Design review of a minibinder against a cullin N-terminal domain

The site on this target, a cullin N-terminal domain-containing protein from rosids, posed a problem of mixed chemistry. Its helices presented aromatic and aliphatic side chains interspersed with charged ones, so a binder had to cover a greasy surface without stranding charges away from water. All structures and outcomes described here were computed, not measured.

Target sequence: MDRKTIEWDQGWHNIQNAITKLKRILEEKPEQPFSSEEYIELYTTIYNMCKQKPPHDYSQQLYDKYREAFEEYITSTVRNIDAYPIF

Starting binder, 93 residues: DEELEAEFAALDALAEKVDPDSPFYDFMYQPNLLRQVARTIRRAVRRAGGRPSRDDLLAALKPVFERFAERAPNDRSRRPAVEQFDLVVRVLQ

Computed backbone of the complex, before any changes:
């Protein structure tokens, strides 16, 4: 009986969607807060990707990828300071 | 700063429910840092009435990154805070 394994592409896609939503929240765009259901799904995805048996133990890949995504956010934000409102 | 202390209170509450060595904790730690970075930039722009000087912006941002590096529960969370401030310095050159 096969256990359900989260493949890298599937898991990372779900996490990228969460990162995109986070960026919109940080930019104060119209966006719903994360619901409890969204947090549970995200936690479960991250947990499974990190605890799956080799070769599907993605903890290092996940760490590298989300660090990369957040560094890009910081770079873009600092470069685009002129877009910030002056109130 | 009340807003910064509120971020750390939220992270302390998270650490009671989620192992700080869990990748999920890292996923939550970074957003709290980024929120404070964004708020700090907005405040600096507002104070300057436009684009703040490089020195003023760095002076405003440095304590935020230092507090997050100081409070980080592990090297995995600490290292990005240090490296990201270095990135900010390079981008503003």
């Amino acid at each position: 009986m096969d256990r359900k394994t989260i493949e890298w592409d599937q898991g990372w896609h779900n996490i990228q969607n969460a990162i995109t939503k986070l960026k919109r929240i940080l930019e104060e765009k119209p966006e719903q807060p994360f619901s409890s259901e969204e947090y549970i799904e995200l936690y479960t995805t991250i947990y499974n990707m990190c605890k799956q048996k080799p070769p599907h133990d993605y903890s290092q890949q996940l760490y590298d990828k989300y660090r990369e995504a957040f560094e890009e956010y910081i770079t873009s934000t600092v470069r685009n300071i002129d877009a910030y409102p002056i109130f | 700063d009340e807003e910064l202390e509120a971020e750390f209170a939220a992270l302390d509450a998270l650490a009671e429910k989620v192992d700080p060595d869990s990748p999920f904790y890292d996923f939550m730690y970074q957003p709290n840092l980024l929120r404070q970075v964004a708020r700090t930039i907005r405040r600096a722009v507002r104070r300057a009435g436009g684009r703040p000087s490089r020195d003023d912006l760095l002076a405003a941002l440095k304590p935020v990154f230092e507090r997050f590096a100081e409070r980080a529960p592990n090297d995995r969370s600490r290292r990005p805070a240090v490296e990201q401030f270095d990135l900010v310095v390079r981008v503003l050159q």

The binder initially met the target mainly through its second and fourth helices. Each step made replacements in the parent sequence, meaning the best design up to that point.

The first step combined D26T and R35M in helix 2, where the aspartate had rested against target Y66 and the arginine against target L26. The predicted interface was worse than that of the parent sequence. The threonine touched target Y63 instead, the methionine stayed on L26, and binder R76 lost its backbone hydrogen bond to Y63. That loss may have mattered, though neither replacement could be singled out.

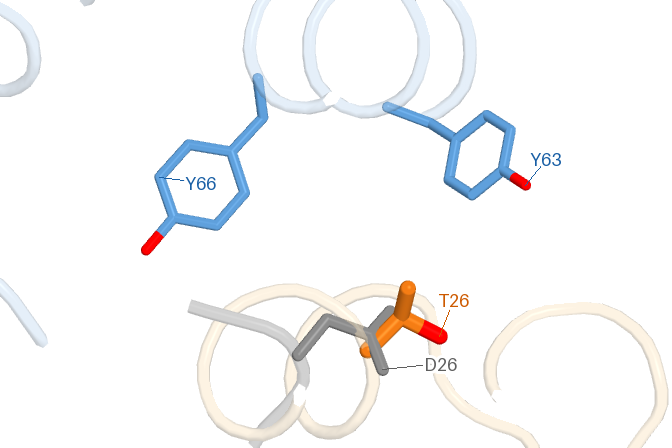
D26T beside target Y63 and Y66, with the old side chain gray, the new one orange and target residues blue. In every panel, a dashed line is a polar contact in that particular model; the text goes by what most predictions agree on, which may be fewer bonds.

L34Y came with G49N. The helix 2 leucine had nestled among target F70, Y73 and I74, while the loop glycine grazed target I86. The model indicated a weaker interface. The variant could not be placed reliably, so crowding by the larger, more polar tyrosine remained only a possibility.

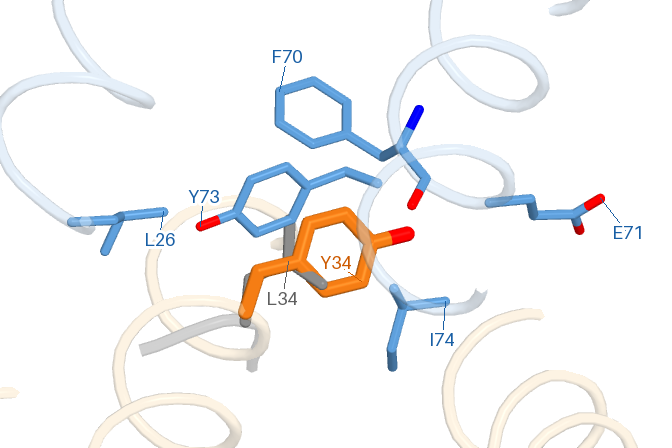
L34Y with target L26, F70, Y73 and I74.

R35F and V91Q changed the helix 2 arginine lying on target L26 and a helix 4 valine lying on target V78 and R79. Together they badly hurt predicted binding. No dependable binding arrangement emerged, leaving no contacts to explain the decline.

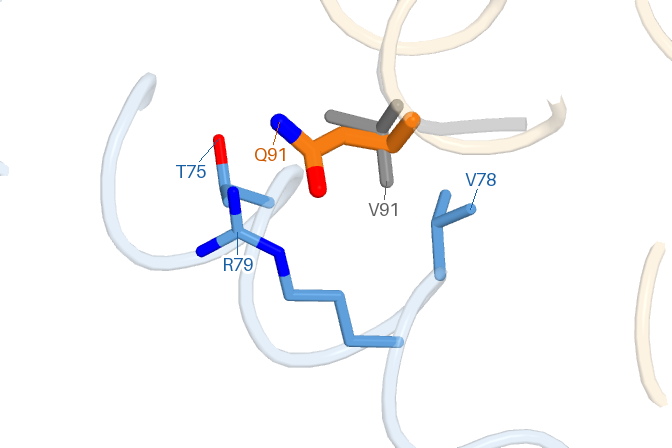
V91Q laid onto the earlier design's pose, near target T75, V78 and R79.

S77L and V91E both fell in helix 4, replacing a serine without a consistent target partner and the same valine on target V78 and R79. The computed interface was better than the parent's, and both replacements were carried forward. The glutamate lay against target T75 and V78 and formed a salt bridge with R79, while the leucine found no lasting contact. Charge pairing was the plausible reason, although V91E was never tested alone.

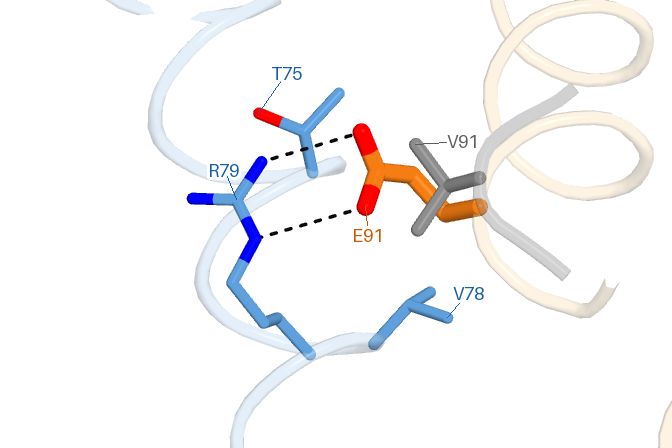
V91E with target T75, V78 and R79.

F27M and R35M put methionines in helix 2, where the phenylalanine had touched target I46 and Y66 and the arginine target L26. In the model, the interface weakened greatly, and the variant had no trustworthy pose. Every variant lacking binder R35 had now fared worse, but each also carried a second replacement.

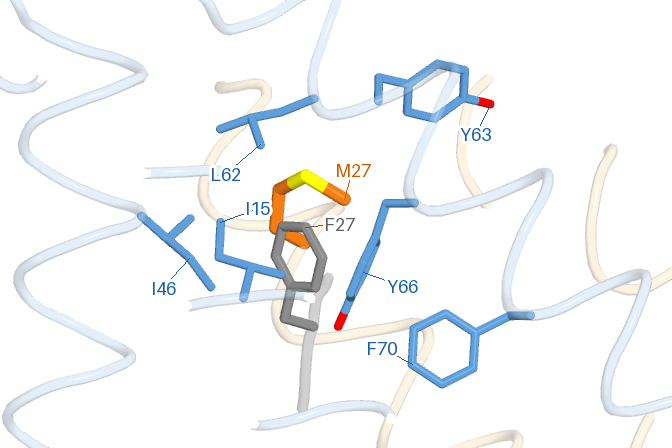
F27M with target I46, L62, Y66 and F70.

Q30S shortened a helix 2 glutamine that leaned on target F70. It made little difference to predicted binding and was not kept. The serine still reached F70, and new binder contacts with target I81 may have offset one lost with I74.

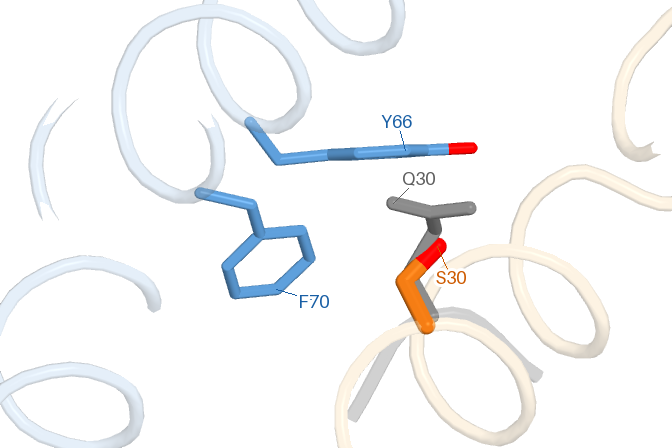
Q30S with target Y66 and F70.

A38L enlarged a helix 2 alanine that only brushed target L26, Y73 and Y84. The predicted interface improved, and this variant became the parent sequence. The leucine reached target L26, T77 and F87. Binder I41, R42 and V45 also settled against F87, the first two leaving target Y84. The larger hydrophobic side chain probably filled spare room and helped gather the target's terminal loop against the helix.

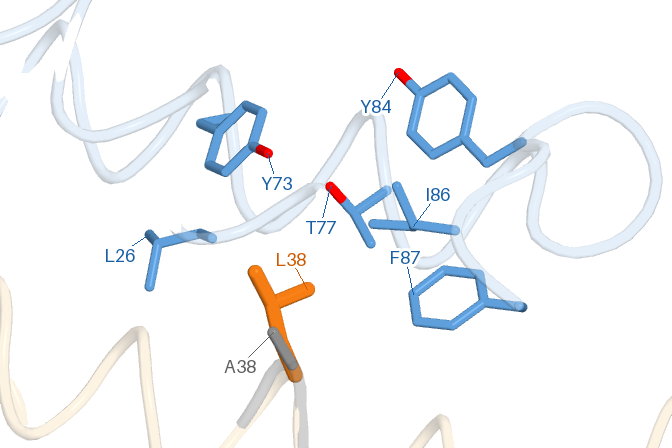
A38L with target L26, Y73, T77, Y84 and F87.

D26S and L34R replaced an aspartate now skimming target Y63 and Y66 and the leucine seated among target L26, F70, Y73 and I74. The model showed a far weaker interface. The serine remained marginal, the arginine missed I74, and binder L38 lost target L26. A charge in this hydrophobic cluster was the likelier cost, though the replacements were not separated.

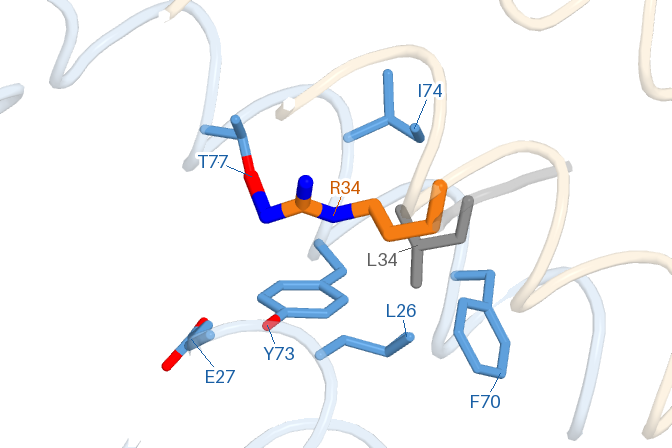
L34R with target L26, F70, Y73 and I74.

Q30N removed one methylene from the glutamine, which in this parent lay against target Y66. Predicted binding suffered greatly. The asparagine met target F70, the binder shifted, and its I41 and V45 came off target F87. Since serine had been tolerated in the previous parent, the shorter amide's particular geometry seemed a better explanation than length alone.

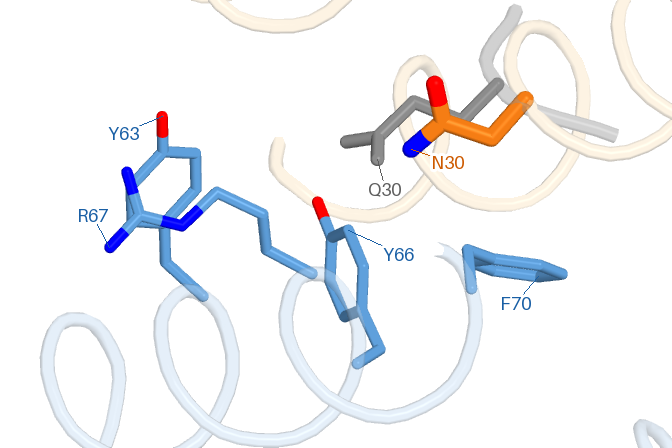
Q30N with target Y63, Y66, R67 and F70.

R76E reversed the charge of a helix 4 residue that rested on target Y63 and made a backbone hydrogen bond to it. The computed interface was about equal to that of the parent, which was retained. The glutamate scarcely reached Y63, suggesting that this contact contributed little.

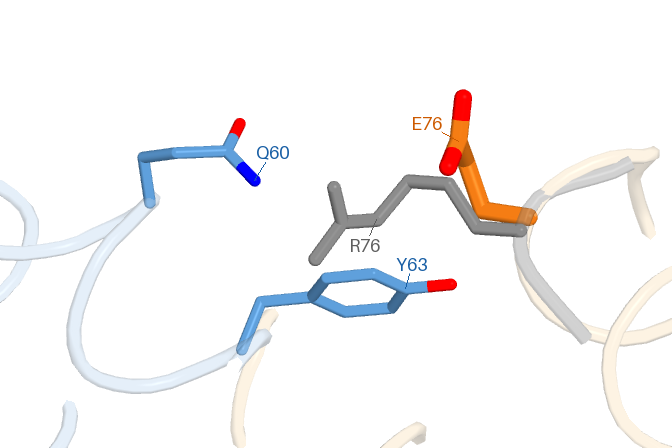
R76E with target Q60 and Y63.

P80T replaced a helix 4 proline abutting target R67. The model left the interface about as strong as before, and the proline stayed. The threonine had no regular partner, and small gains and losses elsewhere, mostly along helix 2, apparently cancelled.

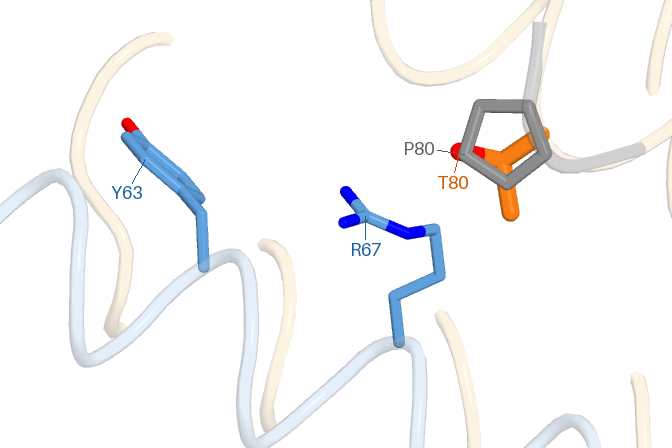
P80T with target Y63 and R67.

F24I and P31L altered helix 2, where the phenylalanine had covered target L42 and Y43 and the proline target L22, Y66 and F70. The pair hurt predicted binding. The isoleucine moved to target I46 and Y47, the leucine lost Y66, and binder I41 and V45 parted from target F87. Both new residues were hydrophobic, so shape was probably at issue.

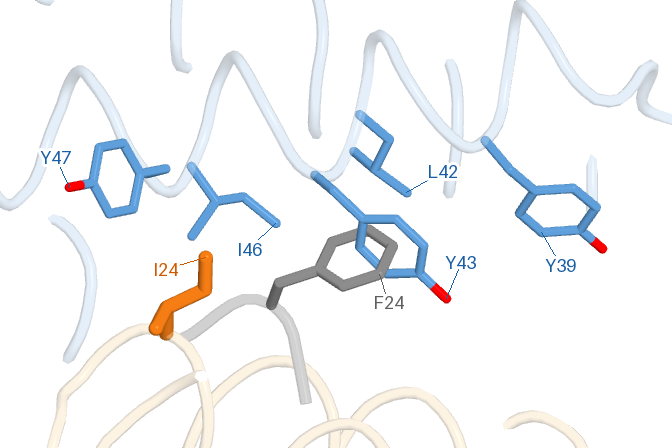
F24I with target L42, Y43, I46 and Y47.

L87I moved the branch point of a helix 4 side chain touching target E71 and T75. The predicted interface roughly matched the parent's, and the replacement was not adopted. The isoleucine kept both partners, as might be expected from a residue of the same size and character.

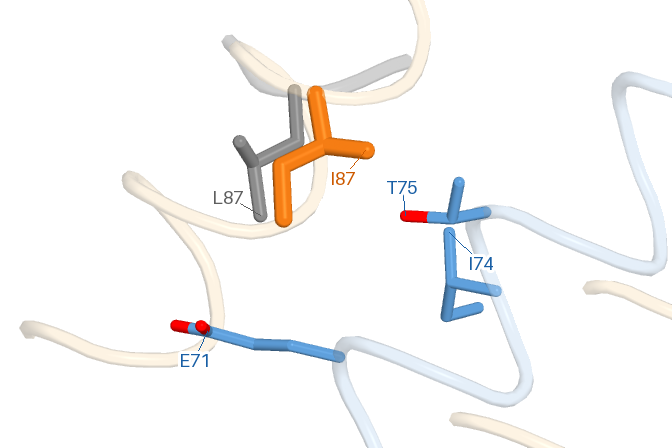
L87I with target E71, I74 and T75.

F27K exchanged the helix 2 ring lying against target L42, I46 and Y66 for a lysine. According to the model, this strengthened the interface, and it joined the parent sequence. The lysine ran along target I46, L62 and Y66, with a backbone hydrogen bond to Y66. Its methylenes presumably preserved hydrophobic contact while the amine could stay solvated. Flexibility alone was a doubtful explanation, since methionine had fared poorly here, albeit alongside R35M.

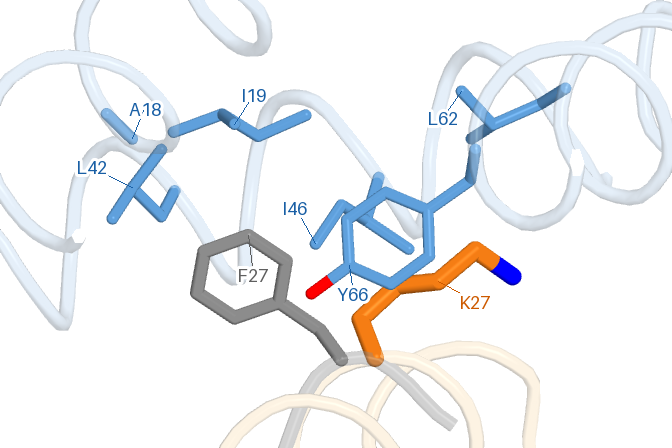
F27K with target L42, I46, L62 and Y66.

D55R reversed a charge in helix 3, at a position with no persistent target contact. Predicted binding was essentially unchanged, and the parent stood. The arginine found no partner either, consistent with a position outside the interface.

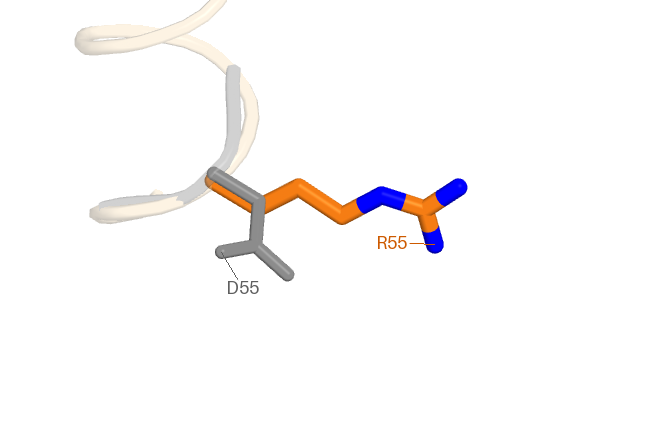
D55R, with no target residue close enough to draw.

L4M replaced a helix 1 leucine that likewise sat apart from the target. The computed interface was worse than the parent's. The methionine also stayed clear of the target, so interface contacts did not explain the result.

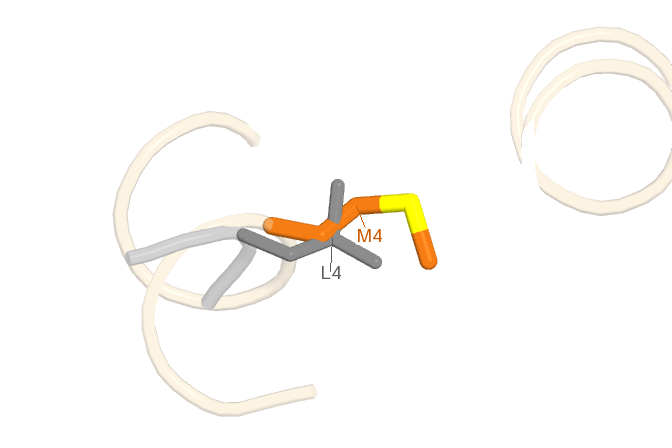
L4M, with no target residue within drawing range.

R51G removed a loop arginine that hydrogen-bonded to the backbone of target V78 and R79 and leaned on I81. The modelled interface became far weaker. The glycine merely grazed target D82, and binder L38 and I41 lost target F87. The arginine had probably anchored the loop to carbonyls near the end of the target helix, and glycine may also have loosened the loop itself.

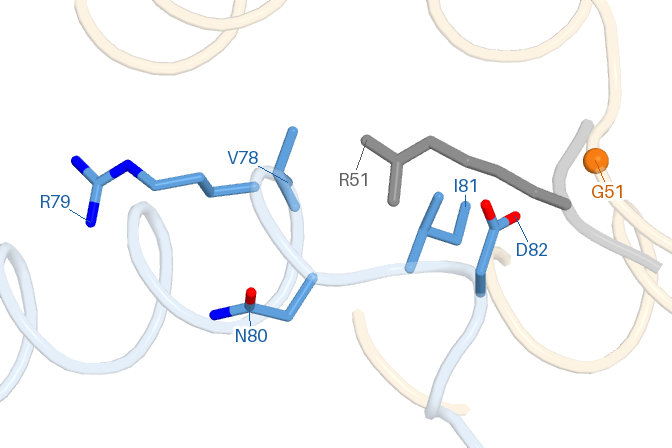
R51G with target V78, R79, I81 and D82.

D26Y was paired with L87I. The aspartate had lightly touched target Y63 and Y66, and the leucine had rested on target E71. The combination greatly reduced predicted binding. Yet the tyrosine contacted target I46, L62, Y63 and Y66 and added hydrogen bonds, while the isoleucine added target T75. Elsewhere, binder R51 lost its bond to target V78, and binder E83 approached the like-charged target E71. The earlier neutrality of L87I suggested, without proving, that accommodating the ring cost more than it returned.

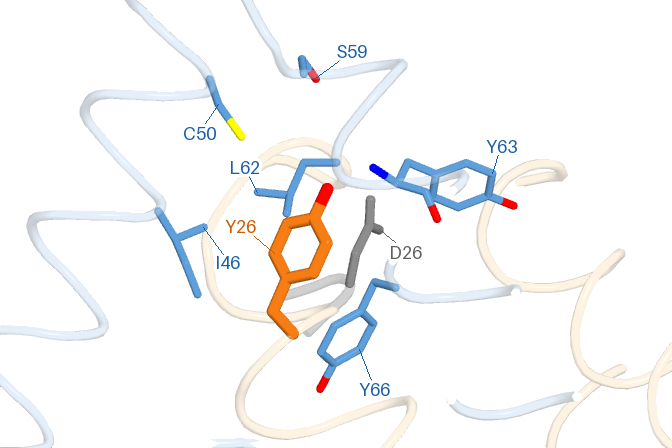
D26Y with target I46, L62, Y63 and Y66, the old binder laid onto the new pose.

V37M also came with L87I, changing a helix 2 valine that lacked a stable target contact along with the leucine on target E71. The predicted interface was far worse than the parent's. The methionine reached target I74 and T77, and the isoleucine again added T75, but binder L38 lost T77 and binder P31 lost target Y66 and F70. The longer side chain may have displaced better contacts, though it was not tested alone.

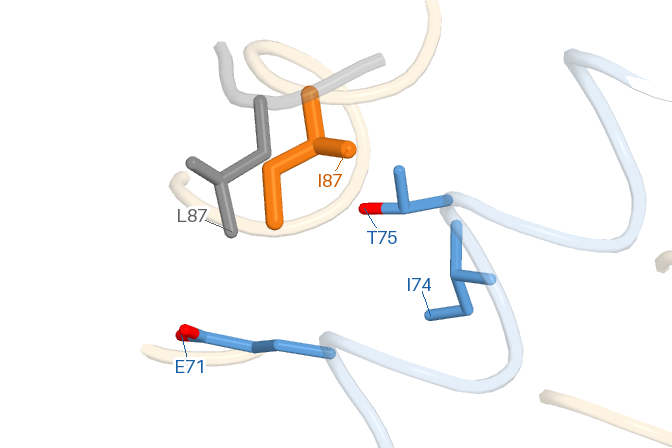
L87I with target E71, I74 and T75.

The best design overall carried F27K, A38L, S77L and V91E. Its interface was modelled with confidence and was predicted to be far better than the starting one.

Final sequence: DEELEAEFAALDALAEKVDPDSPFYDKMYQPNLLRQVLRTIRRAVRRAGGRPSRDDLLAALKPVFERFAERAPNDRLRRPAVEQFDLVVRELQ

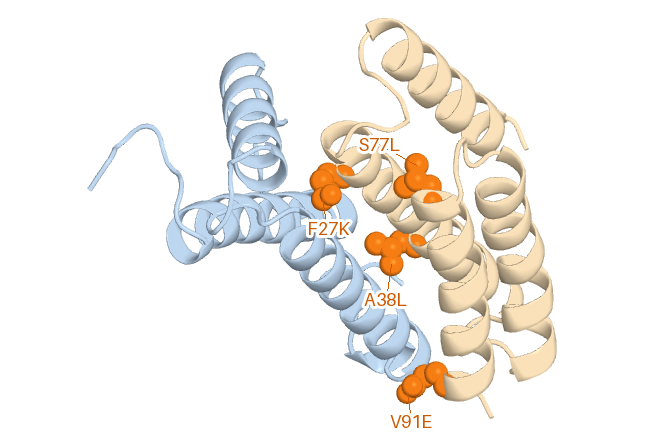
The whole final complex, with the target pale blue, the binder pale orange and side chains that differ from the start as orange spheres.

The predictions favored a closely fitted hydrophobic face on binder helix 2: F24 against target Y43 and I46, P31 and L34 around target F70, and leucine at 38 reaching target L26, T77 and F87. Binder I41, R42 and V45 completed the cover of F87, with R42 also pairing with target E28. Lysine suited binder position 27, glutamine or serine was acceptable at 30, and arginine seemed worth keeping at 35. Beyond that helix, the predictions favored arginine at 51 to bond with the target backbone, an aliphatic residue at 87 and, probably, glutamate at 91 opposite target R79.

They argued against asparagine at binder position 30, glycine at 51 and methionine at 4. Paired replacements also cast doubt on arginine or tyrosine at 34, reshaping at 24 and 31, and added bulk at 26 or 37. Extra contacts alone did not ensure better predicted binding, and several poorer variants loosened the binder's hold on target F87.